Side-chain substitutions in a nanobody against a cyclin-dependent kinase regulatory subunit

A protein surface that mixes aromatic rings, aliphatic side chains and charges of both signs poses a chemical problem: a binder has to cover the nonpolar parts without leaving polar groups cut off from water and unpaired. Here that surface is formed mostly by strands and loops of a cyclin-dependent kinase regulatory subunit from Dikarya, and the binder is a nanobody with three variable loops, CDR1 to CDR3. All structures and binding changes described are computational predictions, not experimental observations.

The target sequence is: MSFRGRQLTDSERVRVFEFQDSIHYSPRYSDDEYEYRHVMLPKAMLKVIPSDYFNSETGTLRILTEDEWRGLGITQSLGWEHYEIHAPEPHILLFKRPVNFGQ

The starting nanobody sequence is: EVQLLESGGGLVQPGGSLRLSCAASGFISEYDIMSWVRQAPGKGPEWVSGIFEVIRKTYYARSVKGRFTISRDNSKNTLYLQMNSLRAEDTAVYYCARDIWSRGIDDFDVESYYRGQGTLVTVSS

In silico complex, binder last:
């Protein structure tokens, strides 16, 4: 079972979900060990994400749990892990999963 | 819209090298993911390599990792594929593509899209 993390309140969810149709998903890319996917949030969406989803020192998103990033409205299959924060582009989330996931 | 033109293919012996180019006419954003896809005779398309320049990530299919290098020159609006240690199984028509970002419910089996006529690479002794 994954750690659930910090859940959005009902009012936060309503505001965040207004952006759901503007979330963009890359194709999958792979190396020997992992598949990768990138998810791009609309920049305006960052203004409605609760502050405790951010690292206060860098101003970027922190590593989110599965329940947390699904709660933002990101919709993708099982096994994806948010694994890297790219500071110059805080609206791009980097996901990975094992290359043979579900086999 | 954006048009892509691949070049640099040809006949090469096994163990040889080629450098493919993909010239873009029109705007390619730094947020676009660019890729190479190949299609061997009688086979379906095979993704080869991708580059997401703005986050400085490159990706390679297992069959080409260590032999091929993807790069992008944004000042020339050009994508490259350096192919070394070529093998007969690398024989294919090579296409560059701008990958499509999906919206809404993601299709996690997303396909790359081809944008040019391709360039033929033949690896034969």
């Amino acid at each position: 079972m994954s750690f659930r993390g910090r859940q959005l309140t009902d009012s936060e969810r309503v505001r965040v979900f207004e952006f759901q149709d503007s979330i963009h998903y890359s194709p999958r890319y792979s190396d020997d060990e992992y598949e990768y996917r990138h998810v791009m949030l609309p920049k305006a969406m960052l203004k409605v994400i609760p502050s405790d989803y951010f690292n206060s020192e860098t101003g970027t998103l922190r590593i989110l749990t599965e329940d947390e990033w699904r709660g933002l409205g990101i919709t993708q299959s099982l096994g994806w892990e948010h694994y890297e924060i790219h500071a110059p582009e805080p609206h791009i989330l980097l996901f990975k999963r094992p290359v043979n996931f579900g086999q | 819209e954006v048009q892509l033109l691949e070049s640099g293919g040809g006949l090469v012996q096994p163990g040889g090298s080629l450098r493919l180019s993909c010239a873009a006419s029109g705007f390619i954003s730094e947020y676009d993911i660019m890729s190479w896809v190949r299609q061997a005779p009688g086979k379906g398309p095979e993704w080869v390599s991708g580059i997401f320049e703005v986050i400085r990530k490159t990706y390679y299919a297992r069959s080409v990792k260590g032999r091929f290098t993807i790069s992008r020159d944004n000042s020339k609006n050009t994508l490259y594929l350096q192919m070394n240690s070529l093998r007969a199984e690398d024989t294919a028509v090579y296409y560059c593509a701008r990958d499509i970002w999906s919206r809404g419910i993601d299709d996690f089996d997303v396909e790359s899209y081809y944008r040019g006529q391709g360039t033929l690479v033949t690896v034969s002794s």

Residues are numbered sequentially along each chain, without an antibody numbering scheme. Each mutant is made from, and compared with, the parent sequence, meaning the best design up to that point.

Does Y59I in CDR2 make the nanobody bind better? No, it is predicted to bind worse. The tyrosine lies against target Y29, Y36 and H38 and hydrogen-bonds to H38, whereas the isoleucine mutant has no reliably modelled position on the target. A short, branched side chain may be unable to fit along these rings.

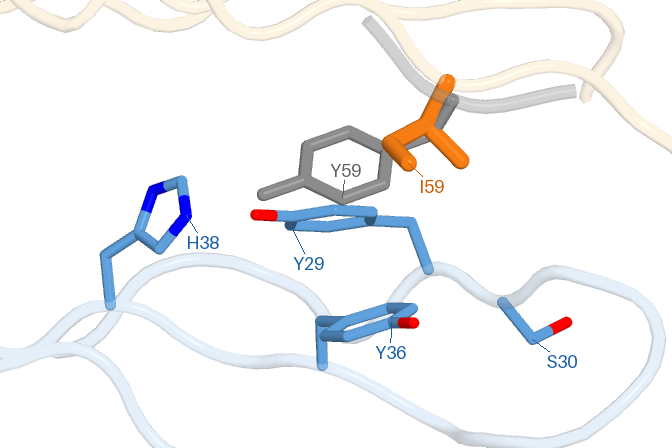
Y59I is shown with the old side chain in gray, the new one in orange, and target Y29, S30, Y36 and H38 in blue. The close-ups each come from a single predicted structure, whose polar contacts are dashed; the description keeps to bonds found in a majority of the models.

Does E111Y in CDR3 help or harm binding? It helps in the prediction, and joins the parent sequence. The glutamate has no steady partner on the target, while the tyrosine just grazes target P27. Aromatic rings pair well with proline, though so light a touch may not explain the whole gain.

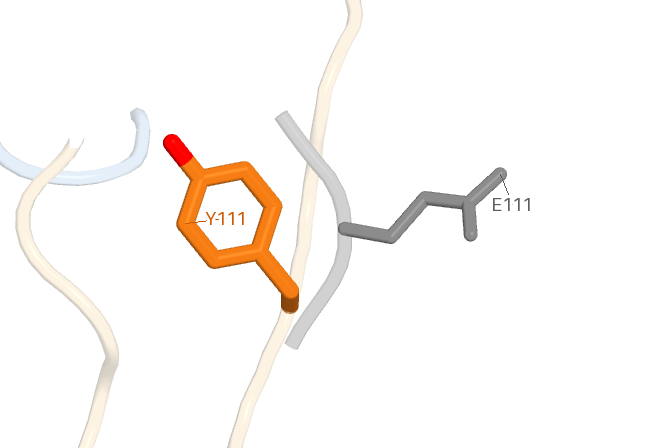
E111Y is shown with no target residue close enough to be drawn.

Does F108D in CDR3 favor or disfavor binding? It strongly favors predicted binding and is carried forward. Either side chain only brushes target R28, but binder Y111 now settles against target P27, and binder I105 loses its packing against target T75. A negative charge near the arginine plausibly helps, although no salt bridge from D108 appears.

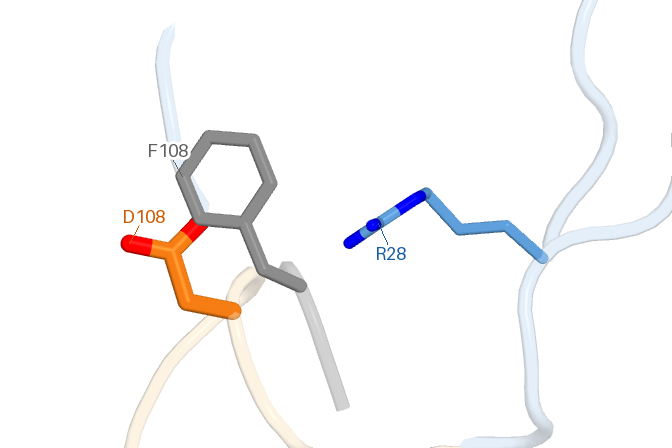
F108D is shown beside target R28.

Is binding impaired by W101F in CDR3? Yes, the modelled impairment is severe. The tryptophan spans target H24, Y25 and S26 in a loop and H38 and M40 in a strand. With phenylalanine the nanobody cannot be placed confidently, which suggests that a single ring is too small to bridge them.

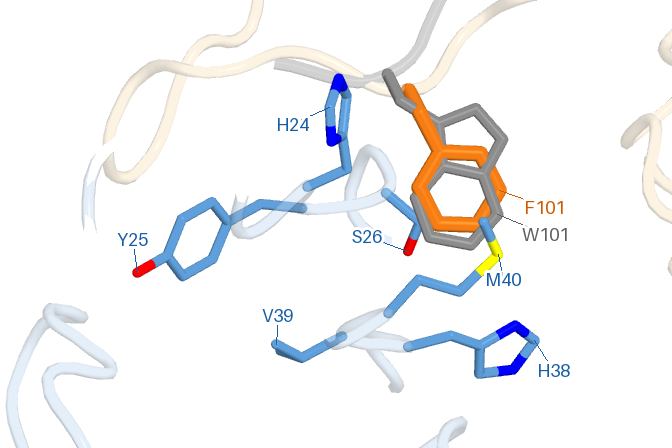
W101F is shown among target H24, Y25, S26, H38, V39 and M40.

Does G104Q in CDR3 improve binding? No, computed binding stays about the same, and the parent sequence keeps glycine. G104 skims target Y25 and T75, and the glutamine finds no lasting contact, so little seems to be gained or lost.

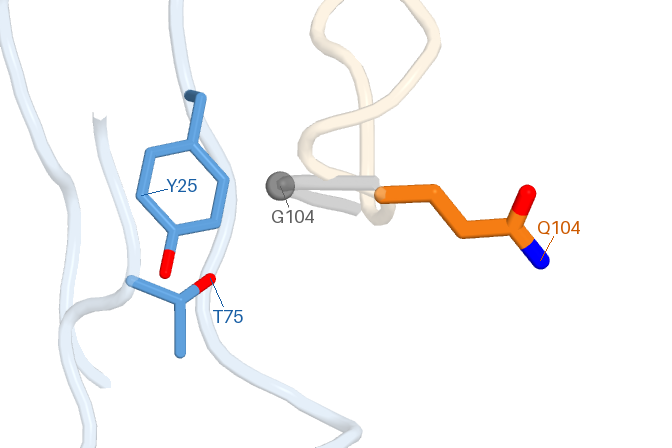
G104Q is shown with target Y25 and T75.

Is Y111M in CDR3 a help or a harm? It harms predicted binding. The tyrosine of the parent sequence rests on target P27, but methionine makes no stable contact. A flat ring probably offers the proline a better surface than a flexible chain does.

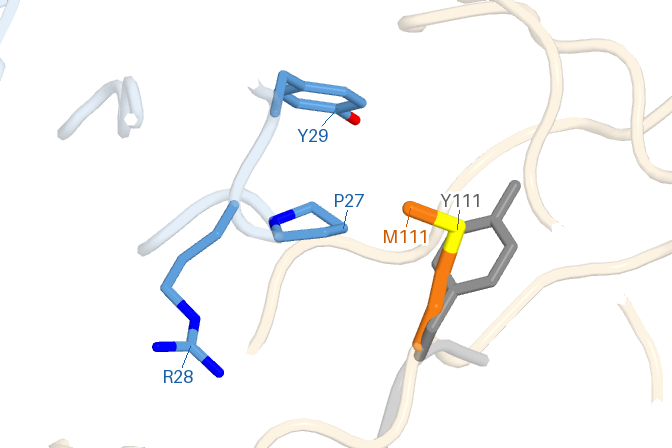
Y111M is shown near target P27, R28 and Y29.

Is binding favored or disfavored by I55V in CDR2? Neither, according to the prediction, so isoleucine stays. I55 leans on target L94, while the shorter valine meets target H86 and I92. One patch of packing appears to be exchanged for another of similar worth.

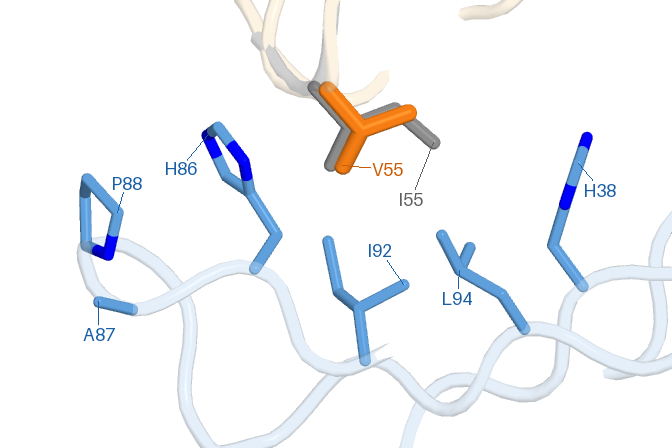
I55V is shown with target residues including H86, I92 and L94.

Does V54N in CDR2 impair binding? Yes, predicted binding falls sharply. Valine sits against target E89, and asparagine keeps that contact while adding a hydrogen bond to it, so the contacts alone do not explain the loss. One possibility is that stripping water from the amide costs more than the new bond repays.

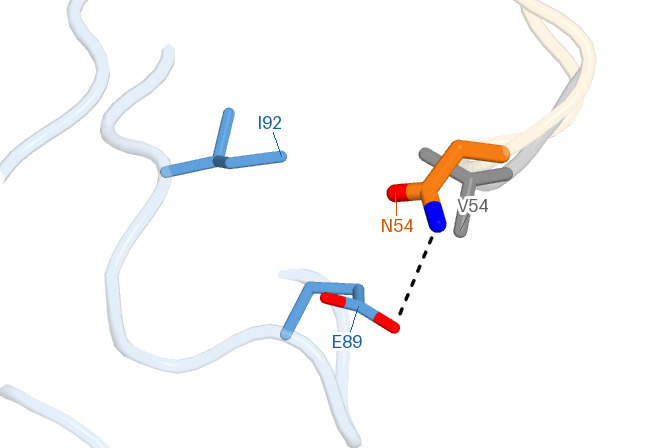
V54N is shown beside target E89 and I92.

Does the nanobody bind better with Y111V in CDR3? No, it is expected to bind worse. Valine loses the tyrosine's contact with target P27. Binder D106 gains packing against target Y25 and a backbone hydrogen bond with target T75, but these apparently do not make up for the missing ring.

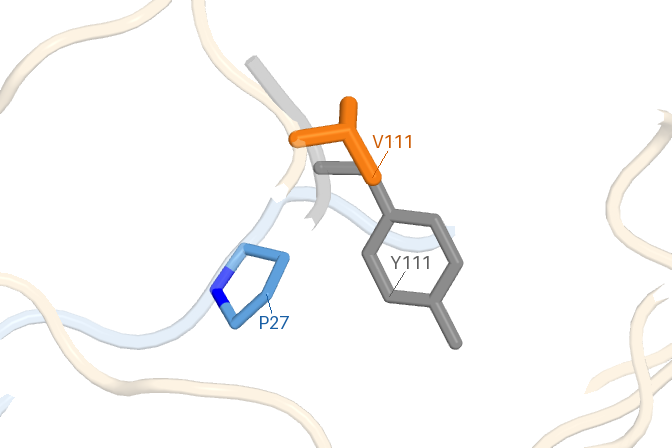
Y111V is shown with target P27.

Does Y31W in CDR1 help or harm? The computed effect is harmful. Tyrosine contacts target M40, E89, H91 and I92 and hydrogen-bonds to E89. Tryptophan retains most of the packing but loses M40 and the hydrogen bond, suggesting that extra ring area is no substitute for the fit of the phenol.

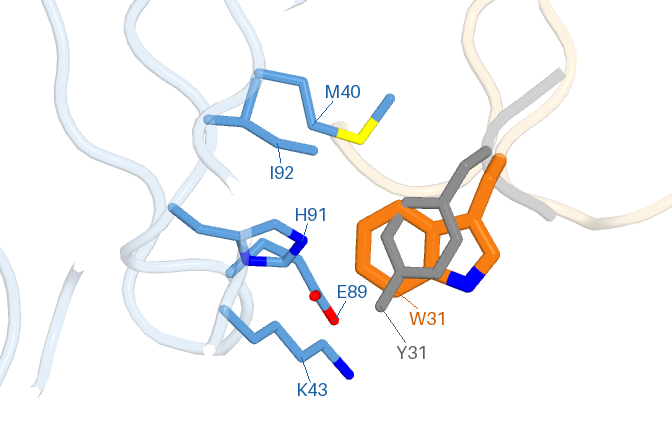
Y31W is shown among target M40, K43, E89, H91 and I92.

Does D99Y in CDR3 work for binding or against it? It works heavily against predicted binding. The aspartate's hydrogen bond to target Y29 gives way to tyrosine packing against target P27. Binder I33 also gains contact with target S26, and binder R62 touches target D32 and hydrogen-bonds to its backbone. A compact polar partner for Y29 seems to matter more than these additions.

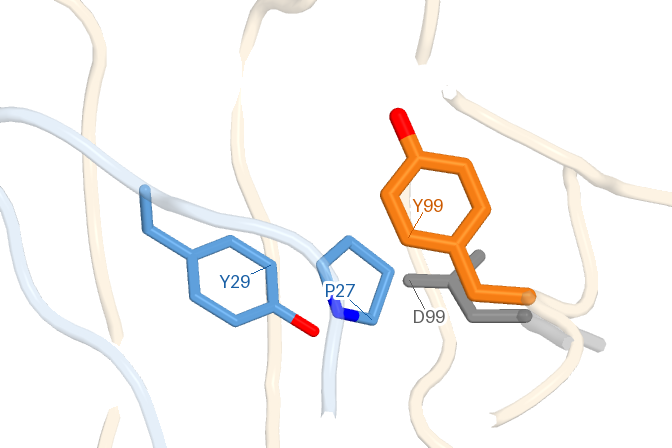
D99Y is shown with target P27 and Y29.

Is binding weakened by I33N in CDR1? Yes, it is weaker in the model. Both side chains lie against target Y29, and asparagine adds a hydrogen bond to it. Elsewhere, binder R62 meets target D32, binder K65 forms a salt bridge with target D31, and binder D99 presses against Y29. These gains leave the outcome unexplained, though the target's ring may prefer isoleucine's nonpolar bulk.

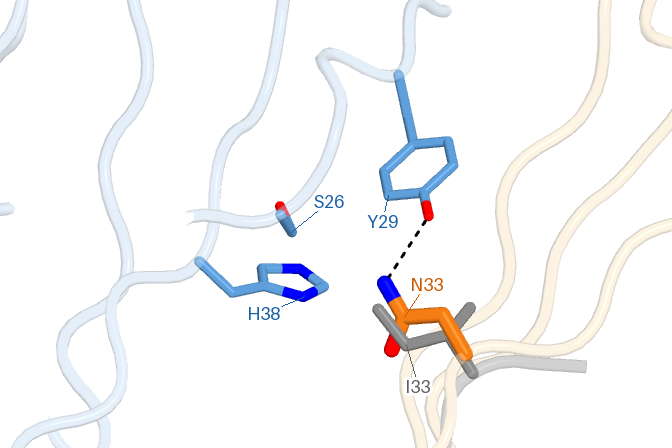
I33N is shown near target S26, Y29 and H38.

Does W101L in CDR3 strengthen binding? No, predicted binding is far worse. The tryptophan's broad contact with target H24 to S26, H38 and M40 gives way to a complex too uncertain to describe. Since leucine is also hydrophobic, greasiness alone appears insufficient here.

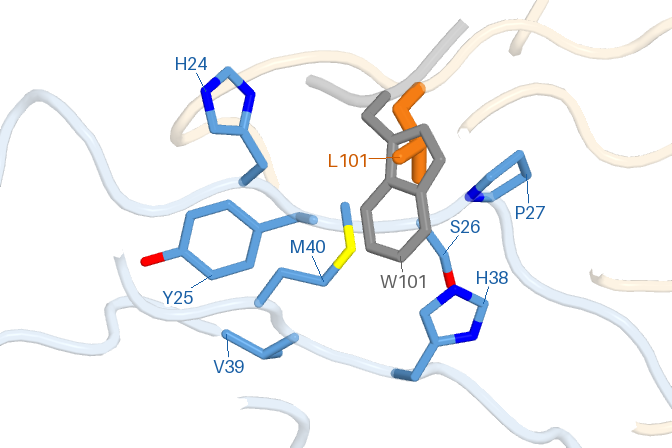
W101L is shown with target residues including H24, Y25, P27, H38 and M40.

Is W101H in CDR3 helpful or harmful? It is predicted to be very harmful. Histidine is aromatic and, like tryptophan, can donate a hydrogen bond, yet no dependable binding arrangement emerges. The likely shortfall is the area needed to cover both the target's H24 to S26 loop and its H38 and M40.

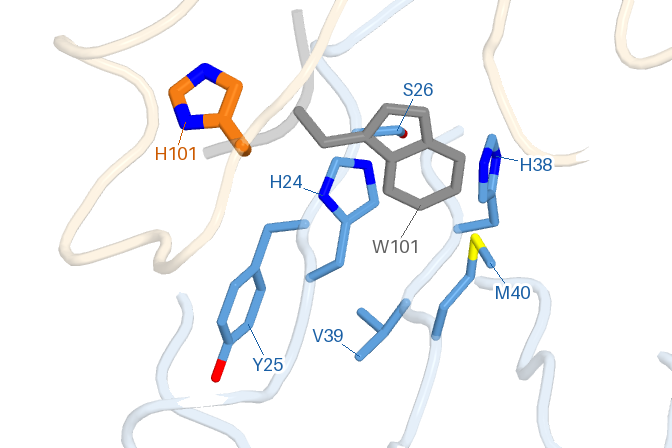
W101H is shown among target H24, Y25, S26, H38, V39 and M40.

Does Y59M in CDR2 favor or disfavor binding? It favors modelled binding and enters the parent sequence. Methionine keeps the packing against target Y29 and H38, while giving up target Y36 and the hydrogen bond to H38. Unlike isoleucine, its unbranched chain may bend to follow the rings.

Neighboring changes could also contribute. Binder K57 trades a salt bridge with target E84 for a hydrogen bond to target Y83, and binder I55 and R62 gain contacts with target E89 and D32, respectively. A close approach of like charges, binder E30 and target E89, disappears.

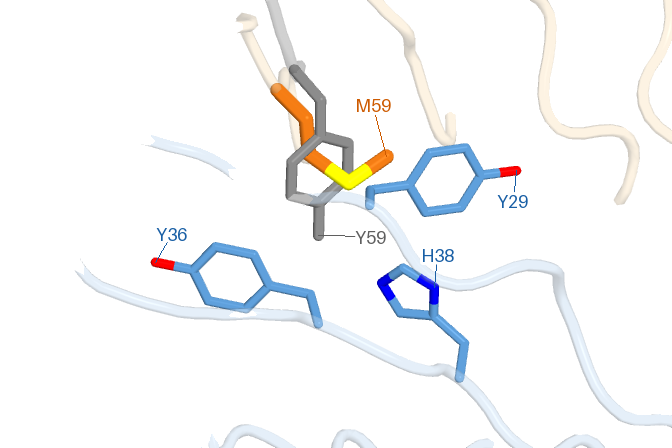
Y59M is shown with target Y29, Y36 and H38.

Is binding impaired by I105G in CDR3? Not at all; predicted binding is enhanced, and the substitution is kept. Isoleucine only lightly touches target Y25 and T75, whereas the glycine backbone hydrogen-bonds to target R37 and to the backbone of T75.

The surrounding loop changes partners too. Binder R103 gains a hydrogen bond to target H24, and the backbones of binder D106 and D107 bond to target R37 and R28, respectively. In exchange, binder G104 loses a backbone bond with target I23, and D106 loses its Y25 packing and R37 salt bridge. Glycine's flexibility probably lets the main chain fit this polar patch better.

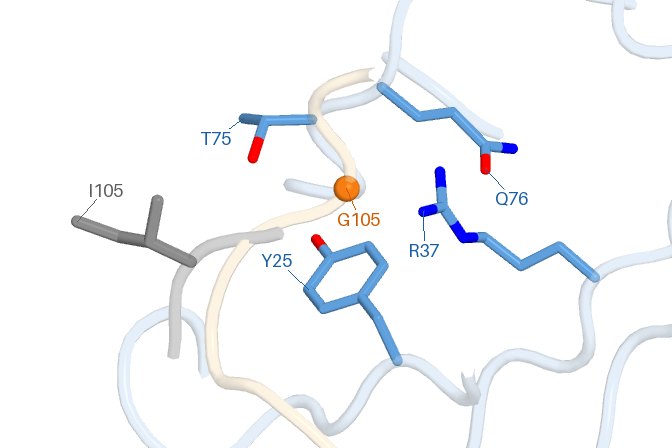
I105G is shown with the old binder laid onto the new pose, beside target Y25, R37, T75 and Q76.

Does I33P in CDR1 make for better binding? No, computed binding drops steeply. Isoleucine now contacts both target Y29 and H38, and proline holds on to neither. Binder K57 also loses its hydrogen bond to H38, although binder D99 gains contact with target P27 and binder S102 a bond to the backbone of target Y25. Proline probably removes useful nonpolar packing and may also strain the backbone.

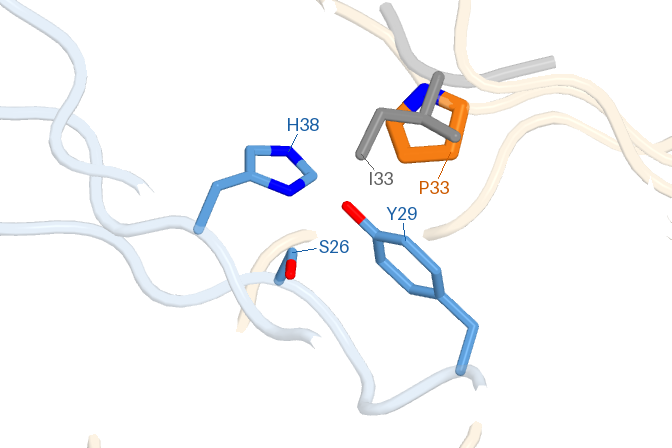
I33P is shown near target S26, Y29 and H38.

Does F52T in CDR2 help binding or harm it? It does great harm in the prediction. Phenylalanine covers target H38 and I92, both on strands, and with threonine the nanobody's placement becomes uncertain. A small polar side chain presumably cannot fill the space between them.

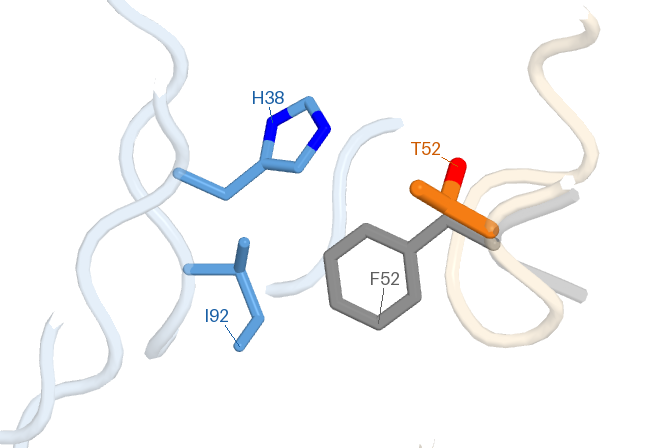
F52T is shown with target H38 and I92.

Is W101S in CDR3 favorable or unfavorable to binding? It is predicted to be highly unfavorable. Tryptophan lies across target H24 to S26 and H38 to M40, while the serine mutant yields no trustworthy complex. Taken with phenylalanine, leucine and histidine, this points to a need for the whole indole ring system.

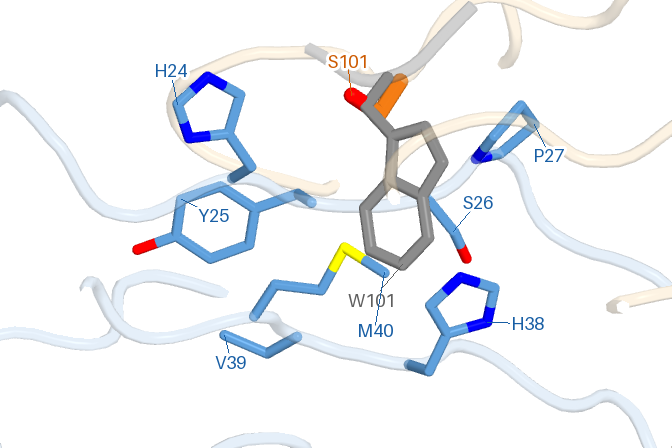
W101S is shown with target residues including H24, Y25, S26, H38 and M40.

The best design overall carries Y59M, I105G, F108D and E111Y. It is predicted to bind far better than the starting nanobody, and its interface is modelled with confidence.

Its sequence is: EVQLLESGGGLVQPGGSLRLSCAASGFISEYDIMSWVRQAPGKGPEWVSGIFEVIRKTMYARSVKGRFTISRDNSKNTLYLQMNSLRAEDTAVYYCARDIWSRGGDDDDVYSYYRGQGTLVTVSS

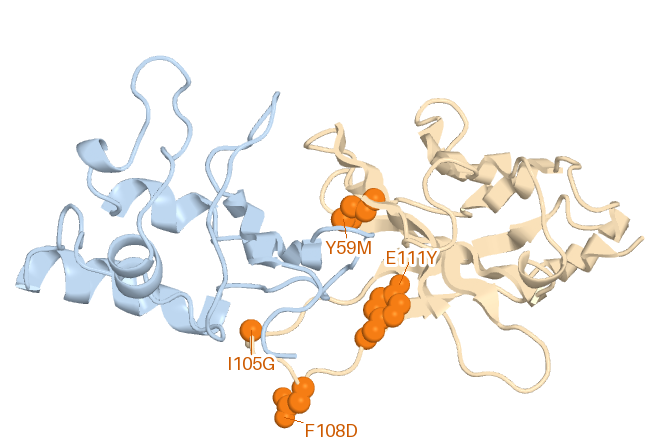
The whole final complex is shown with the target in pale blue, the binder in pale orange, and side chains that differ from the start as orange spheres.

Against this target, the predictions favor a well-fitted nonpolar core around target Y29, H38, M40 and I92. On the binder, that means tryptophan at 101, phenylalanine at 52, isoleucine at 33 and a flexible methionine at 59. Around the core they favor tyrosine at 31, valine at 54, aspartate at 99 to hydrogen-bond with target Y29, and tyrosine at 111 against target P27. Binder positions 55 and 104 tolerate the substitutions tried.

Near target R28, R37 and R97, the predictions favor an acidic, pliable CDR3, with glycine at 105 making backbone hydrogen bonds and aspartate at 108 lying between the salt-bridging D107 and D109. They argue against shrinking binder W101 or F52, placing asparagine at 33 or 54, using proline at 33 or isoleucine at 59, removing the ring at 111, and adding bulk at 31 or 99. An extra hydrogen bond does not by itself raise predicted affinity, particularly when a well-placed nonpolar side chain is given up to make it.